The starting design is an antibody Fv modelled against a UrcA family protein from Acetobacteraceae, where it lies across a helical surface. Nothing here has been tested at the bench: all structures and effects on binding are computed.

Target sequence: MRLPAILLPALLAVAPAAHAQVDASADATVTGGSVPCSELNNRAMEATLVIRQHASVLSPGIDQDSRVQGIVTLGWLDQWAGRLRGMLDVAESIACFDDGDIETYRRALAMATRVANTAREELLRPSRAAAQQQPPRRRY

Starting design: VH: QVQLQQSGAELSKPGASVKMSCKASGYNFQYYPMHWIKQRPGQGLEWIGYIFVPALKTEYNQNFKDKATLTADKSSSTAYMELSSLTSEDSAVYYCARLLLLTQYWGQGTTLTVSS VL: DIQLTQSPSSLAVSAGDNVTMSCKSSQSLYENLFGGNELAWYQQKPGQSPKLLIYWGSKRASGVPDRFTGSGSGTDFTLTISRVQVEDLAIYYCHQGIIPLTFGGGTKLEIK

Predicted structure:
Amino acid sequence: MRLPAILLPALLAVAPAAHAQVDASADATVTGGSVPCSELNNRAMEATLVIRQHASVLSPGIDQDSRVQGIVTLGWLDQWAGRLRGMLDVAESIACFDDGDIETYRRALAMATRVANTAREELLRPSRAAAQQQPPRRRY
Amino acid sequence: QVQLQQSGAELSKPGASVKMSCKASGYNFQYYPMHWIKQRPGQGLEWIGYIFVPALKTEYNQNFKDKATLTADKSSSTAYMELSSLTSEDSAVYYCARLLLLTQYWGQGTTLTVSS
Amino acid sequence: DIQLTQSPSSLAVSAGDNVTMSCKSSQSLYENLFGGNELAWYQQKPGQSPKLLIYWGSKRASGVPDRFTGSGSGTDFTLTISRVQVEDLAIYYCHQGIIPLTFGGGTKLEIK
């Protein structure tokens, strides 16, 4: 049967459909109505980098001398994860982002969740110092 | 549009302190860390440290932890660096920078001269 | 701390030449989240602040001409400038993004 050979030339000829999708995506800028996929992707990548920065501040553990800084950082990490999740929901509904970018952003969300959960557990414990049986800090 | 405007050149004496500023505009200052970099004449770039503005938490290069103090004022979108116990080794151009890989912004530099 | 060693320390070439410079890291700069290397190249022209050229080892920053090419991975990285132009006179620094941040010593490019 010659269907495979016809499909092969048609697949090469159907490059227009793939080109049309790429062209439509590149031209999706409309004043006052839409965000181009490239701008949404830039914002998602920026959010991913900010998530990484916040996670890197928390991952060594909560500093007992500055627990407020840990609480504030955790709050921002949660907010940025929410923003990235929202961007992914929009991107999915309008068929933005290729699979590689989506995978990167989902890995960032997974990291944010893991780091945030560890930080919450540290904050809910009576004291990490008590669990380590270290003496109280000396005061003078 | 994004701008990091640093304070003007400083002339100081050994043993004194100096505080320089970096005013941010065109982006949300409170969302991102601010880094400080030293460059001596004819020499390379040296990372001093950063202030993680969201939590006002600082981290320093060990070589600068007893030399530099980083602060920030969210309401004025301004980062500050204070250098103490000045010596001739502190004569350099000092940059503030927002170093987020895809979008990096550098101040114009503040020249500090420490002379007898 | 991660040390970055750049070579050569200086180059002098004619306009139109191709140049290559090296940056070697004391530790791998591969980063799993992005699947890339935490290595950037900066250009600093006389009297100016550094300007980002290359990030993640090989990606060109916005507005950077395609004659600038970053390559390498792990610990060994290369910046190549094809068809060097007079305006490329600068010092080129590599930079790694893992705290504490470090920079290479620089490669000075002069145009004859």

Numbering runs sequentially along each chain. H: and L: mark the antibody's heavy and light chains, and unprefixed residues belong to the target. The heavy loops cover a stretch from Glu46 to Val57 and reach Trp76 and Trp80. L:Leu33 and L:Phe34 lie against Arg52 and nearby nonpolar side chains, while L:Glu31 and L:Glu38 form salt bridges with that arginine. Each round modifies the parent sequence, meaning the best design so far, and is judged against it.

What does L:F34Y do in round 1?

Result: The calculation strongly disfavors it. L:Phe34 rests against Met45, Thr48, Leu49, Arg52 and Thr104, but the variant has no reliable pose. The added hydroxyl may be hard to accommodate in this parent's arrangement.

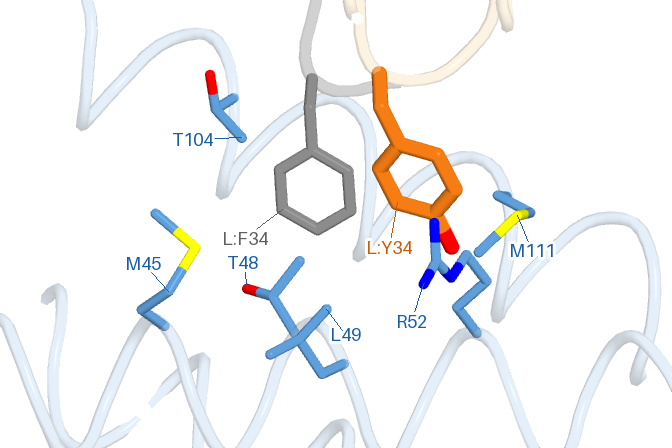
L:F34Y is overlaid on the parent's pose near Met45, Leu49 and Arg52, with the old side chain gray, the new one orange and target residues blue. In every panel, a dashed line is a polar contact in that particular model; the text counts only contacts that most of the models share.

How does L:L33F fare in round 2?

Result: It is expected to be a much weaker binder. L:Leu33 contacts Arg52, Arg107, Ala108 and Met111, and its backbone hydrogen-bonds to Arg107. With phenylalanine the complex cannot be placed confidently, so the cause is unclear.

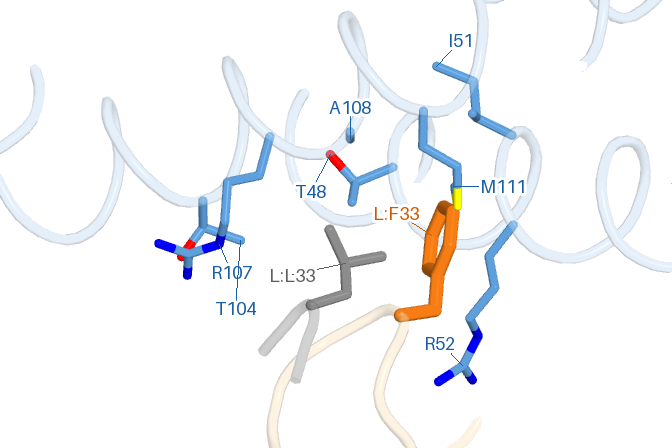
L:L33F is overlaid on the parent's pose beside Arg107, Ala108 and Met111.

What happens when round 3 combines H:F52L + L:L33F + L:F34Y?

Result: The set is heavily disfavored by the calculation. No dependable pose emerges. H:Phe52 normally lies against Gln53, His54, Val57 and Thr73, but its replacement cannot be judged, because each light-chain substitution already fares badly alone.

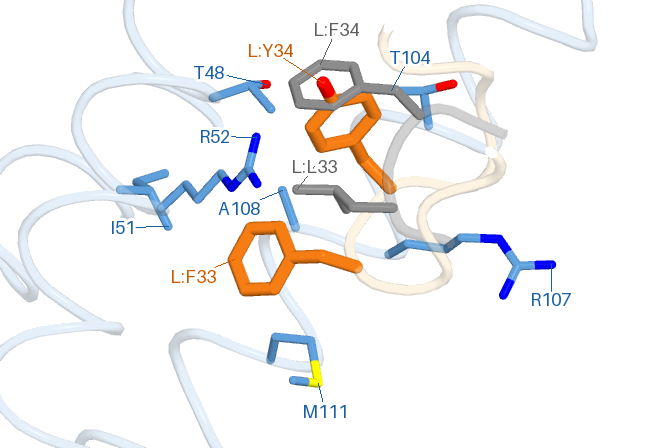
L:L33F + L:F34Y are shown with Thr48, Arg52, Arg107 and Met111.

What about L:L33W in round 4?

Result: Much weaker binding is expected, again without a trustworthy pose. The bulky indole may not fit where leucine sits between Arg52 and Met111 in this parent.

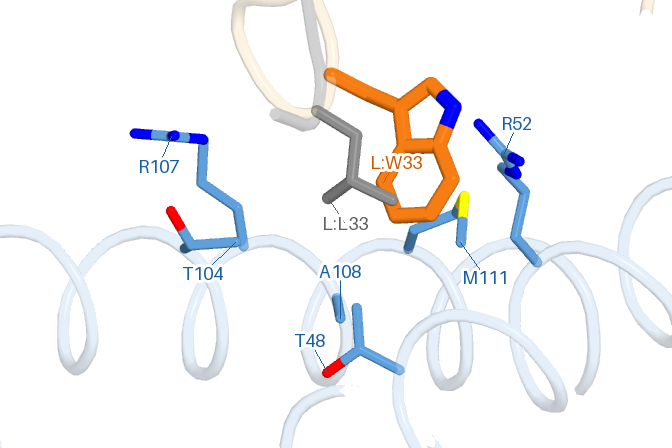
L:L33W is overlaid on the parent's pose near Arg52, Arg107 and Met111.

Round 5 turns to the heavy chain: what comes of H:Y31V?

Result: The calculation favors it, and it joins the parent sequence. H:Tyr31 touches Trp76 and Trp80 and hydrogen-bonds to Arg83. Valine gives up that bond but keeps both tryptophans, adds Val50 and forms a backbone hydrogen bond to His54.

The smaller side chain plausibly lets the loop settle closer. As the pose shifts, H:Pro54 meets His54, H:Glu59 pairs with Arg138 and H:Leu101 reaches Tyr140, while H:Ala55 leaves Gln69.

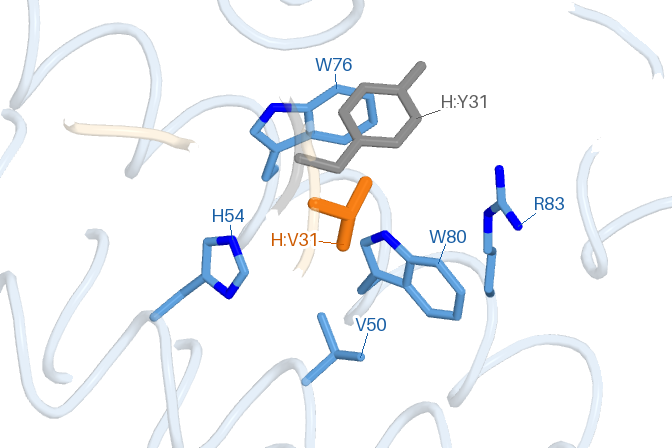
H:Y31V is shown among Val50, His54, Trp76, Trp80 and Arg83.

What does a negative charge do in round 6, with L:L33D?

Result: This variant is expected to bind far more weakly. The backbone hydrogen bond from L:Leu33 to Arg107 disappears, and aspartate only grazes that arginine. The pose moves, also breaking a backbone bond between L:Gly97 and Tyr140. A nearby positive charge evidently does not guarantee a salt bridge.

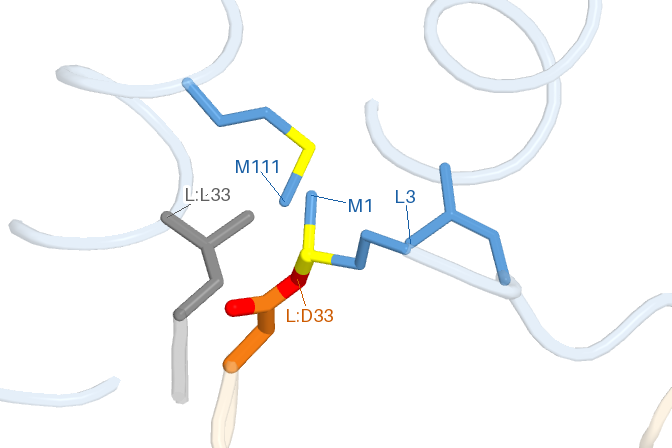
L:L33D is shown with Met1, Leu3 and Met111.

How does round 7 go, with H:F52I + H:L100M + L:F34H?

Result: The calculation strongly disfavors the combination. It alters H:Phe52 by His54, H:Leu100 by Glu46 and Leu49, and L:Phe34 by Thr48, Arg52 and Thr104. The pose becomes uncertain, and no single substitution can be blamed.

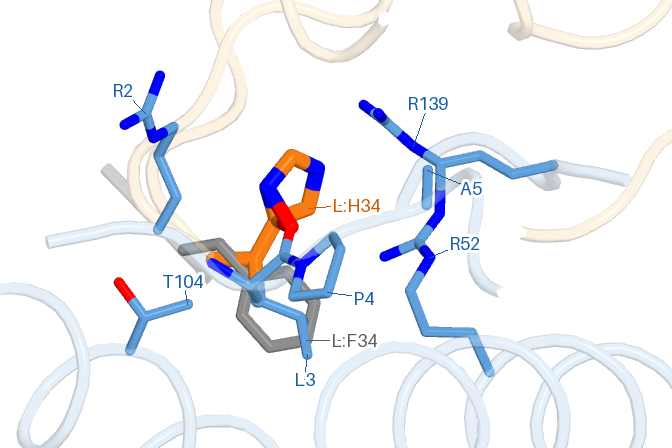
L:F34H is shown with target residues including Arg52, Thr104 and Arg139.

What follows from H:P33Q + L:F34Y + L:G35K in round 8?

Result: A stronger binder is expected, and all three substitutions carry forward. H:Gln33 keeps proline's contact with Gln53 and adds a hydrogen bond, as paired amides can. L:Tyr34 retains Thr48, Arg52 and Thr104 and hydrogen-bonds to Arg52. L:Lys35, like glycine, only brushes Arg107.

The gain comes despite losing the L:Glu31 salt bridge to Arg52 and the H:Leu101 contact with Leu49. Credit belongs to the set, and the contrast with round 1 suggests that tyrosine's effect depends on its surroundings.

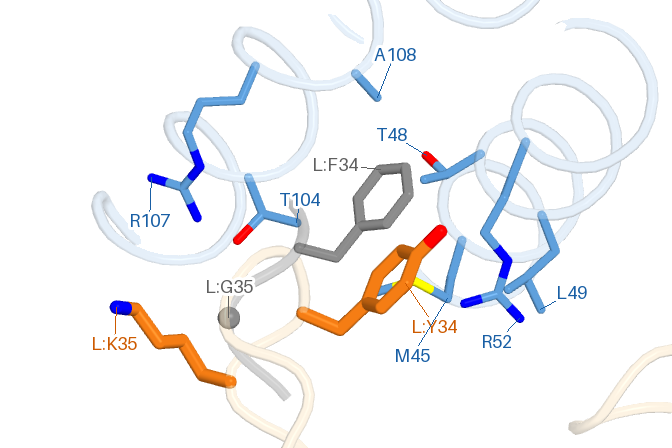
L:F34Y + L:G35K are shown near Thr48, Arg52, Thr104 and Arg107.

What is the effect of L:Y34D in round 9?

Result: It is disfavored by the calculation. Aspartate makes a salt bridge with Arg52 but gives up the ring's contacts with Thr48, Arg52 and Thr104. In the shifted pose, H:Gln33 loses its hydrogen bond and L:Leu33 its packing against Arg107. Charge pairing seems a poor exchange for aromatic surface here.

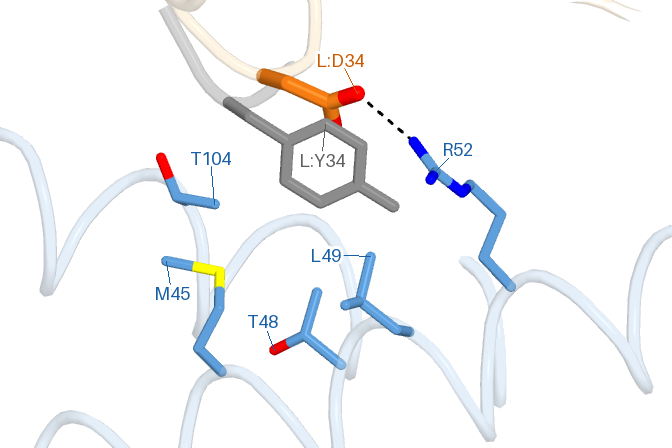
L:Y34D is shown beside Thr48, Arg52 and Thr104.

Where does H:N28S + H:R98H + H:L100F lead in round 10?

Result: Weaker binding is expected. H:Phe100 extends leucine's contacts from Glu46 and Leu49 to Val50 and Gln53, while the other two positions remain marginal. However, the pose moves, breaking the hydrogen bonds from H:Gln33 to Gln53 and from the L:Leu33 backbone to Arg107. Those losses may outweigh the added packing.

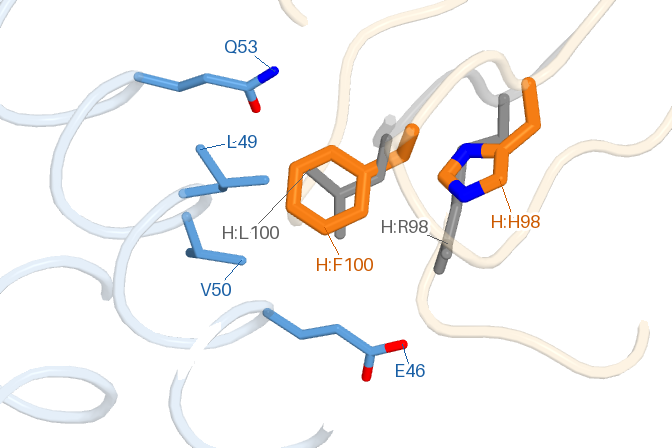
H:L100F + H:R98H are shown with Glu46, Leu49, Val50 and Gln53.

Does H:F52Y make a difference in round 11?

Result: The calculation rates it about level, so the parent sequence stays. Tyrosine keeps His54, Val57 and Thr73, drops Gln53 and hydrogen-bonds to His54. Meanwhile H:Val31 loses its backbone bond to that histidine and H:Pro54 loses its contact there, so the changes appear to cancel.

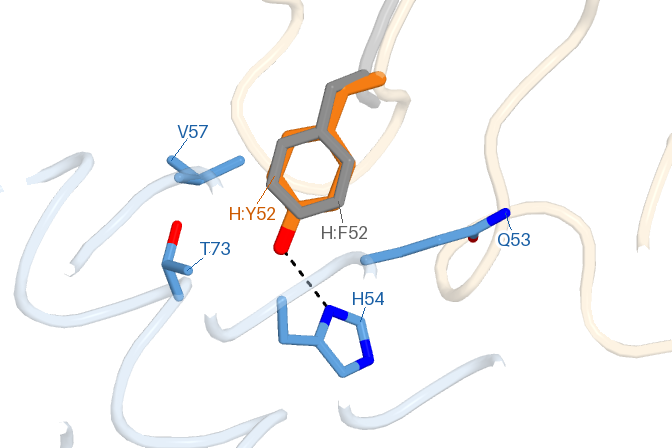
H:F52Y is shown among Gln53, His54, Val57 and Thr73.

What does round 12 yield with H:Y32W + H:A55T + L:Y34K?

Result: The variant is expected to be a far weaker binder. In the parent, H:Tyr32 touches Val50, H:Ala55 skims Gln69 and Thr73, and L:Tyr34 bonds to Arg52. Lysine beside that arginine could be repelled, but with three substitutions and no reliable pose this is conjecture.

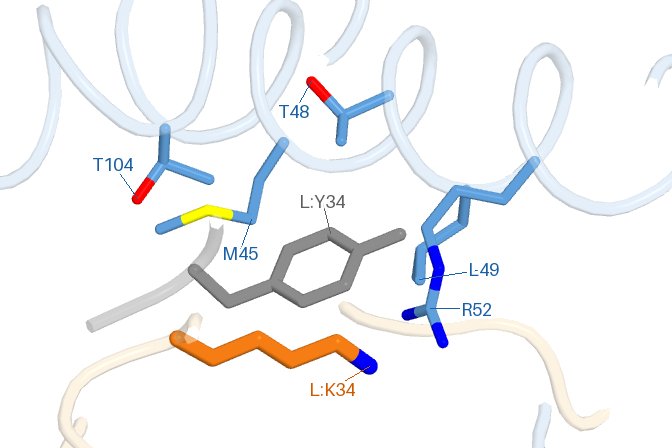
L:Y34K is shown near Thr48, Arg52 and Thr104.

How much does H:L99A matter in round 13?

Result: The calculation disfavors it by a wide margin. Both leucine and alanine make only glancing contact with Gln53, so direct contacts do not explain the drop. Yet the pose shifts: despite some new contacts, H:Pro54 leaves Trp76, H:Leu100 leaves Glu46 and L:Leu33 loses its backbone bond to Arg107. H:Leu99 may support the shape of the binding loops.

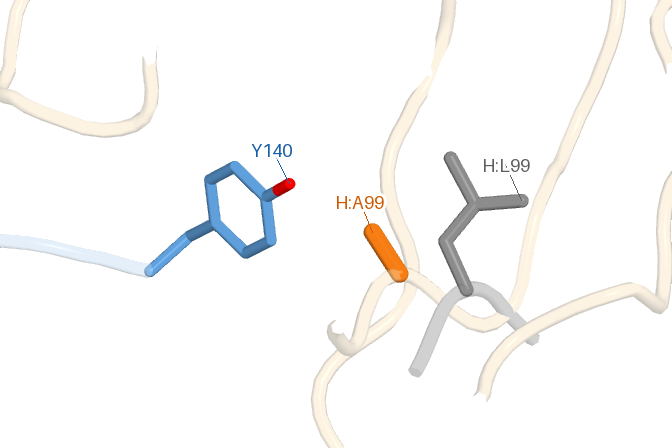
H:L99A is shown with Tyr140.

What comes of H:N28R + H:P54N + H:L99H in round 14?

Result: The set is expected to weaken binding. H:Arg28 gains firmer contact with Trp76 but approaches the like-charged Arg83. H:Asn54 keeps Trp76 and hydrogen-bonds to His54 and, through backbone, Gln69, while H:His99 reaches Leu49.

Against these gains, H:Val31 loses its bond to His54, H:Phe52 leaves Thr73 and H:Leu100 leaves Glu46. Repulsion and displaced contacts may both contribute.

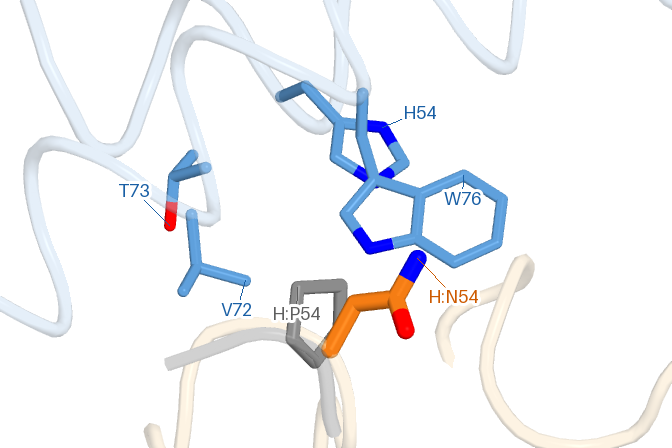
H:P54N is shown among His54, Val72, Thr73 and Trp76.

How does L:L33F fare on the current parent, in round 15?

Result: It is favored by the calculation and enters the parent sequence. Phenylalanine preserves leucine's backbone bond and packing at Arg107 and, with a shift in pose, also covers Ala108 and Met111. A broad nonpolar ring suits that patch. Since the same substitution fares badly in round 2, the intervening changes presumably allow it to fit.

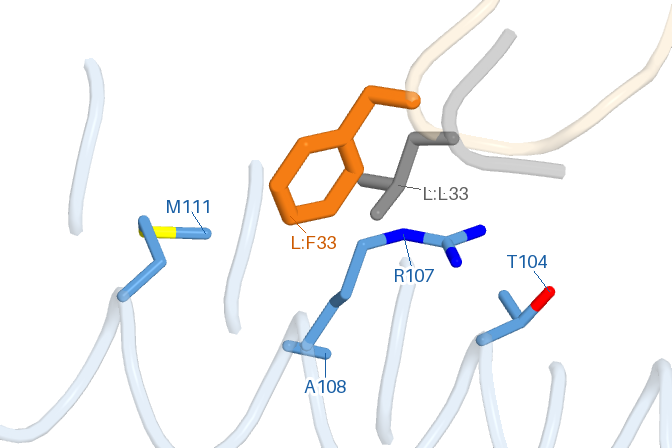
L:L33F is shown with Thr104, Arg107, Ala108 and Met111.

What does H:P54I + H:A55M + H:L102Q do in round 16?

Result: A much weaker binder is expected. H:Ile54 keeps Trp76 and trades His54 for Val72 and Thr73, and H:Met55 adds Val57 to Gln69. H:Gln102 hydrogen-bonds to the Asn42 backbone but abandons leucine's contacts with Glu46 and Leu49. The shifted pose also costs H:Val31 its bond to His54 and H:Phe52 its contact with Thr73. These losses could explain the drop, though no substitution is isolated.

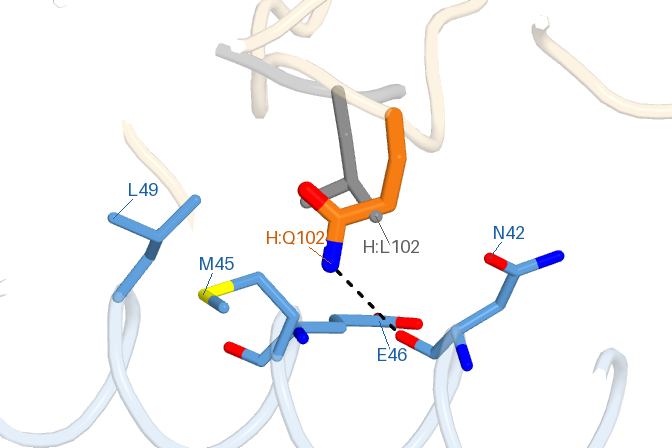
H:L102Q is shown beside Asn42, Met45, Glu46 and Leu49.

The best design overall is that of round 15, carrying H:Y31V + H:P33Q + L:L33F + L:F34Y + L:G35K. Its interface is confidently modelled, and it is expected to bind far more strongly than the starting design.

Final design: VH: QVQLQQSGAELSKPGASVKMSCKASGYNFQVYQMHWIKQRPGQGLEWIGYIFVPALKTEYNQNFKDKATLTADKSSSTAYMELSSLTSEDSAVYYCARLLLLTQYWGQGTTLTVSS VL: DIQLTQSPSSLAVSAGDNVTMSCKSSQSLYENFYKGNELAWYQQKPGQSPKLLIYWGSKRASGVPDRFTGSGSGTDFTLTISRVQVEDLAIYYCHQGIIPLTFGGGTKLEIK

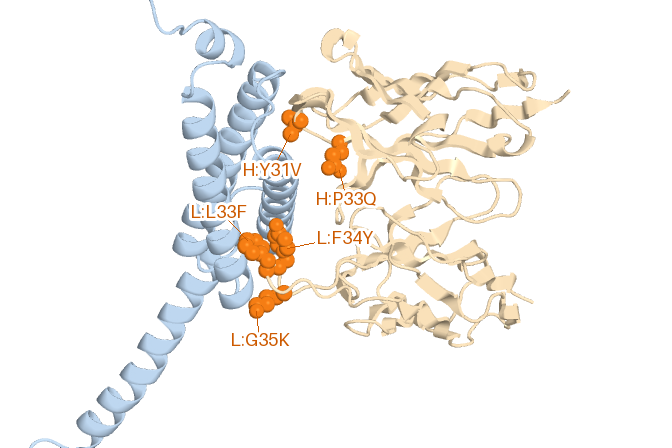
The final complex is shown with the target pale blue, the binder pale orange and side chains that differ from the start as orange spheres.

Against this target, the predictions favor nonpolar coverage of the helices, anchored by hydrogen bonds. On the heavy chain, that means compact H:Val31 against Trp76 and Trp80 with its backbone bonded to His54, and an aromatic ring at H:52 over His54, Val57 and Thr73. The favored design also pairs the amide of H:Gln33 with Gln53, sets H:Leu100 and H:Leu102 along Glu46 and Leu49, and keeps H:Leu99 as likely support.

On the light chain, the predictions favor L:Phe33 over Arg107, Ala108 and Met111, and L:Tyr34 against Thr48 and Arg52, though only alongside the other retained substitutions. L:Glu38 supplies the countercharge to Arg52. They argue against aspartate at L:33 or L:34, shrinking H:Leu99 to alanine, and adding contacts at the expense of the backbone bonds to His54 and Arg107.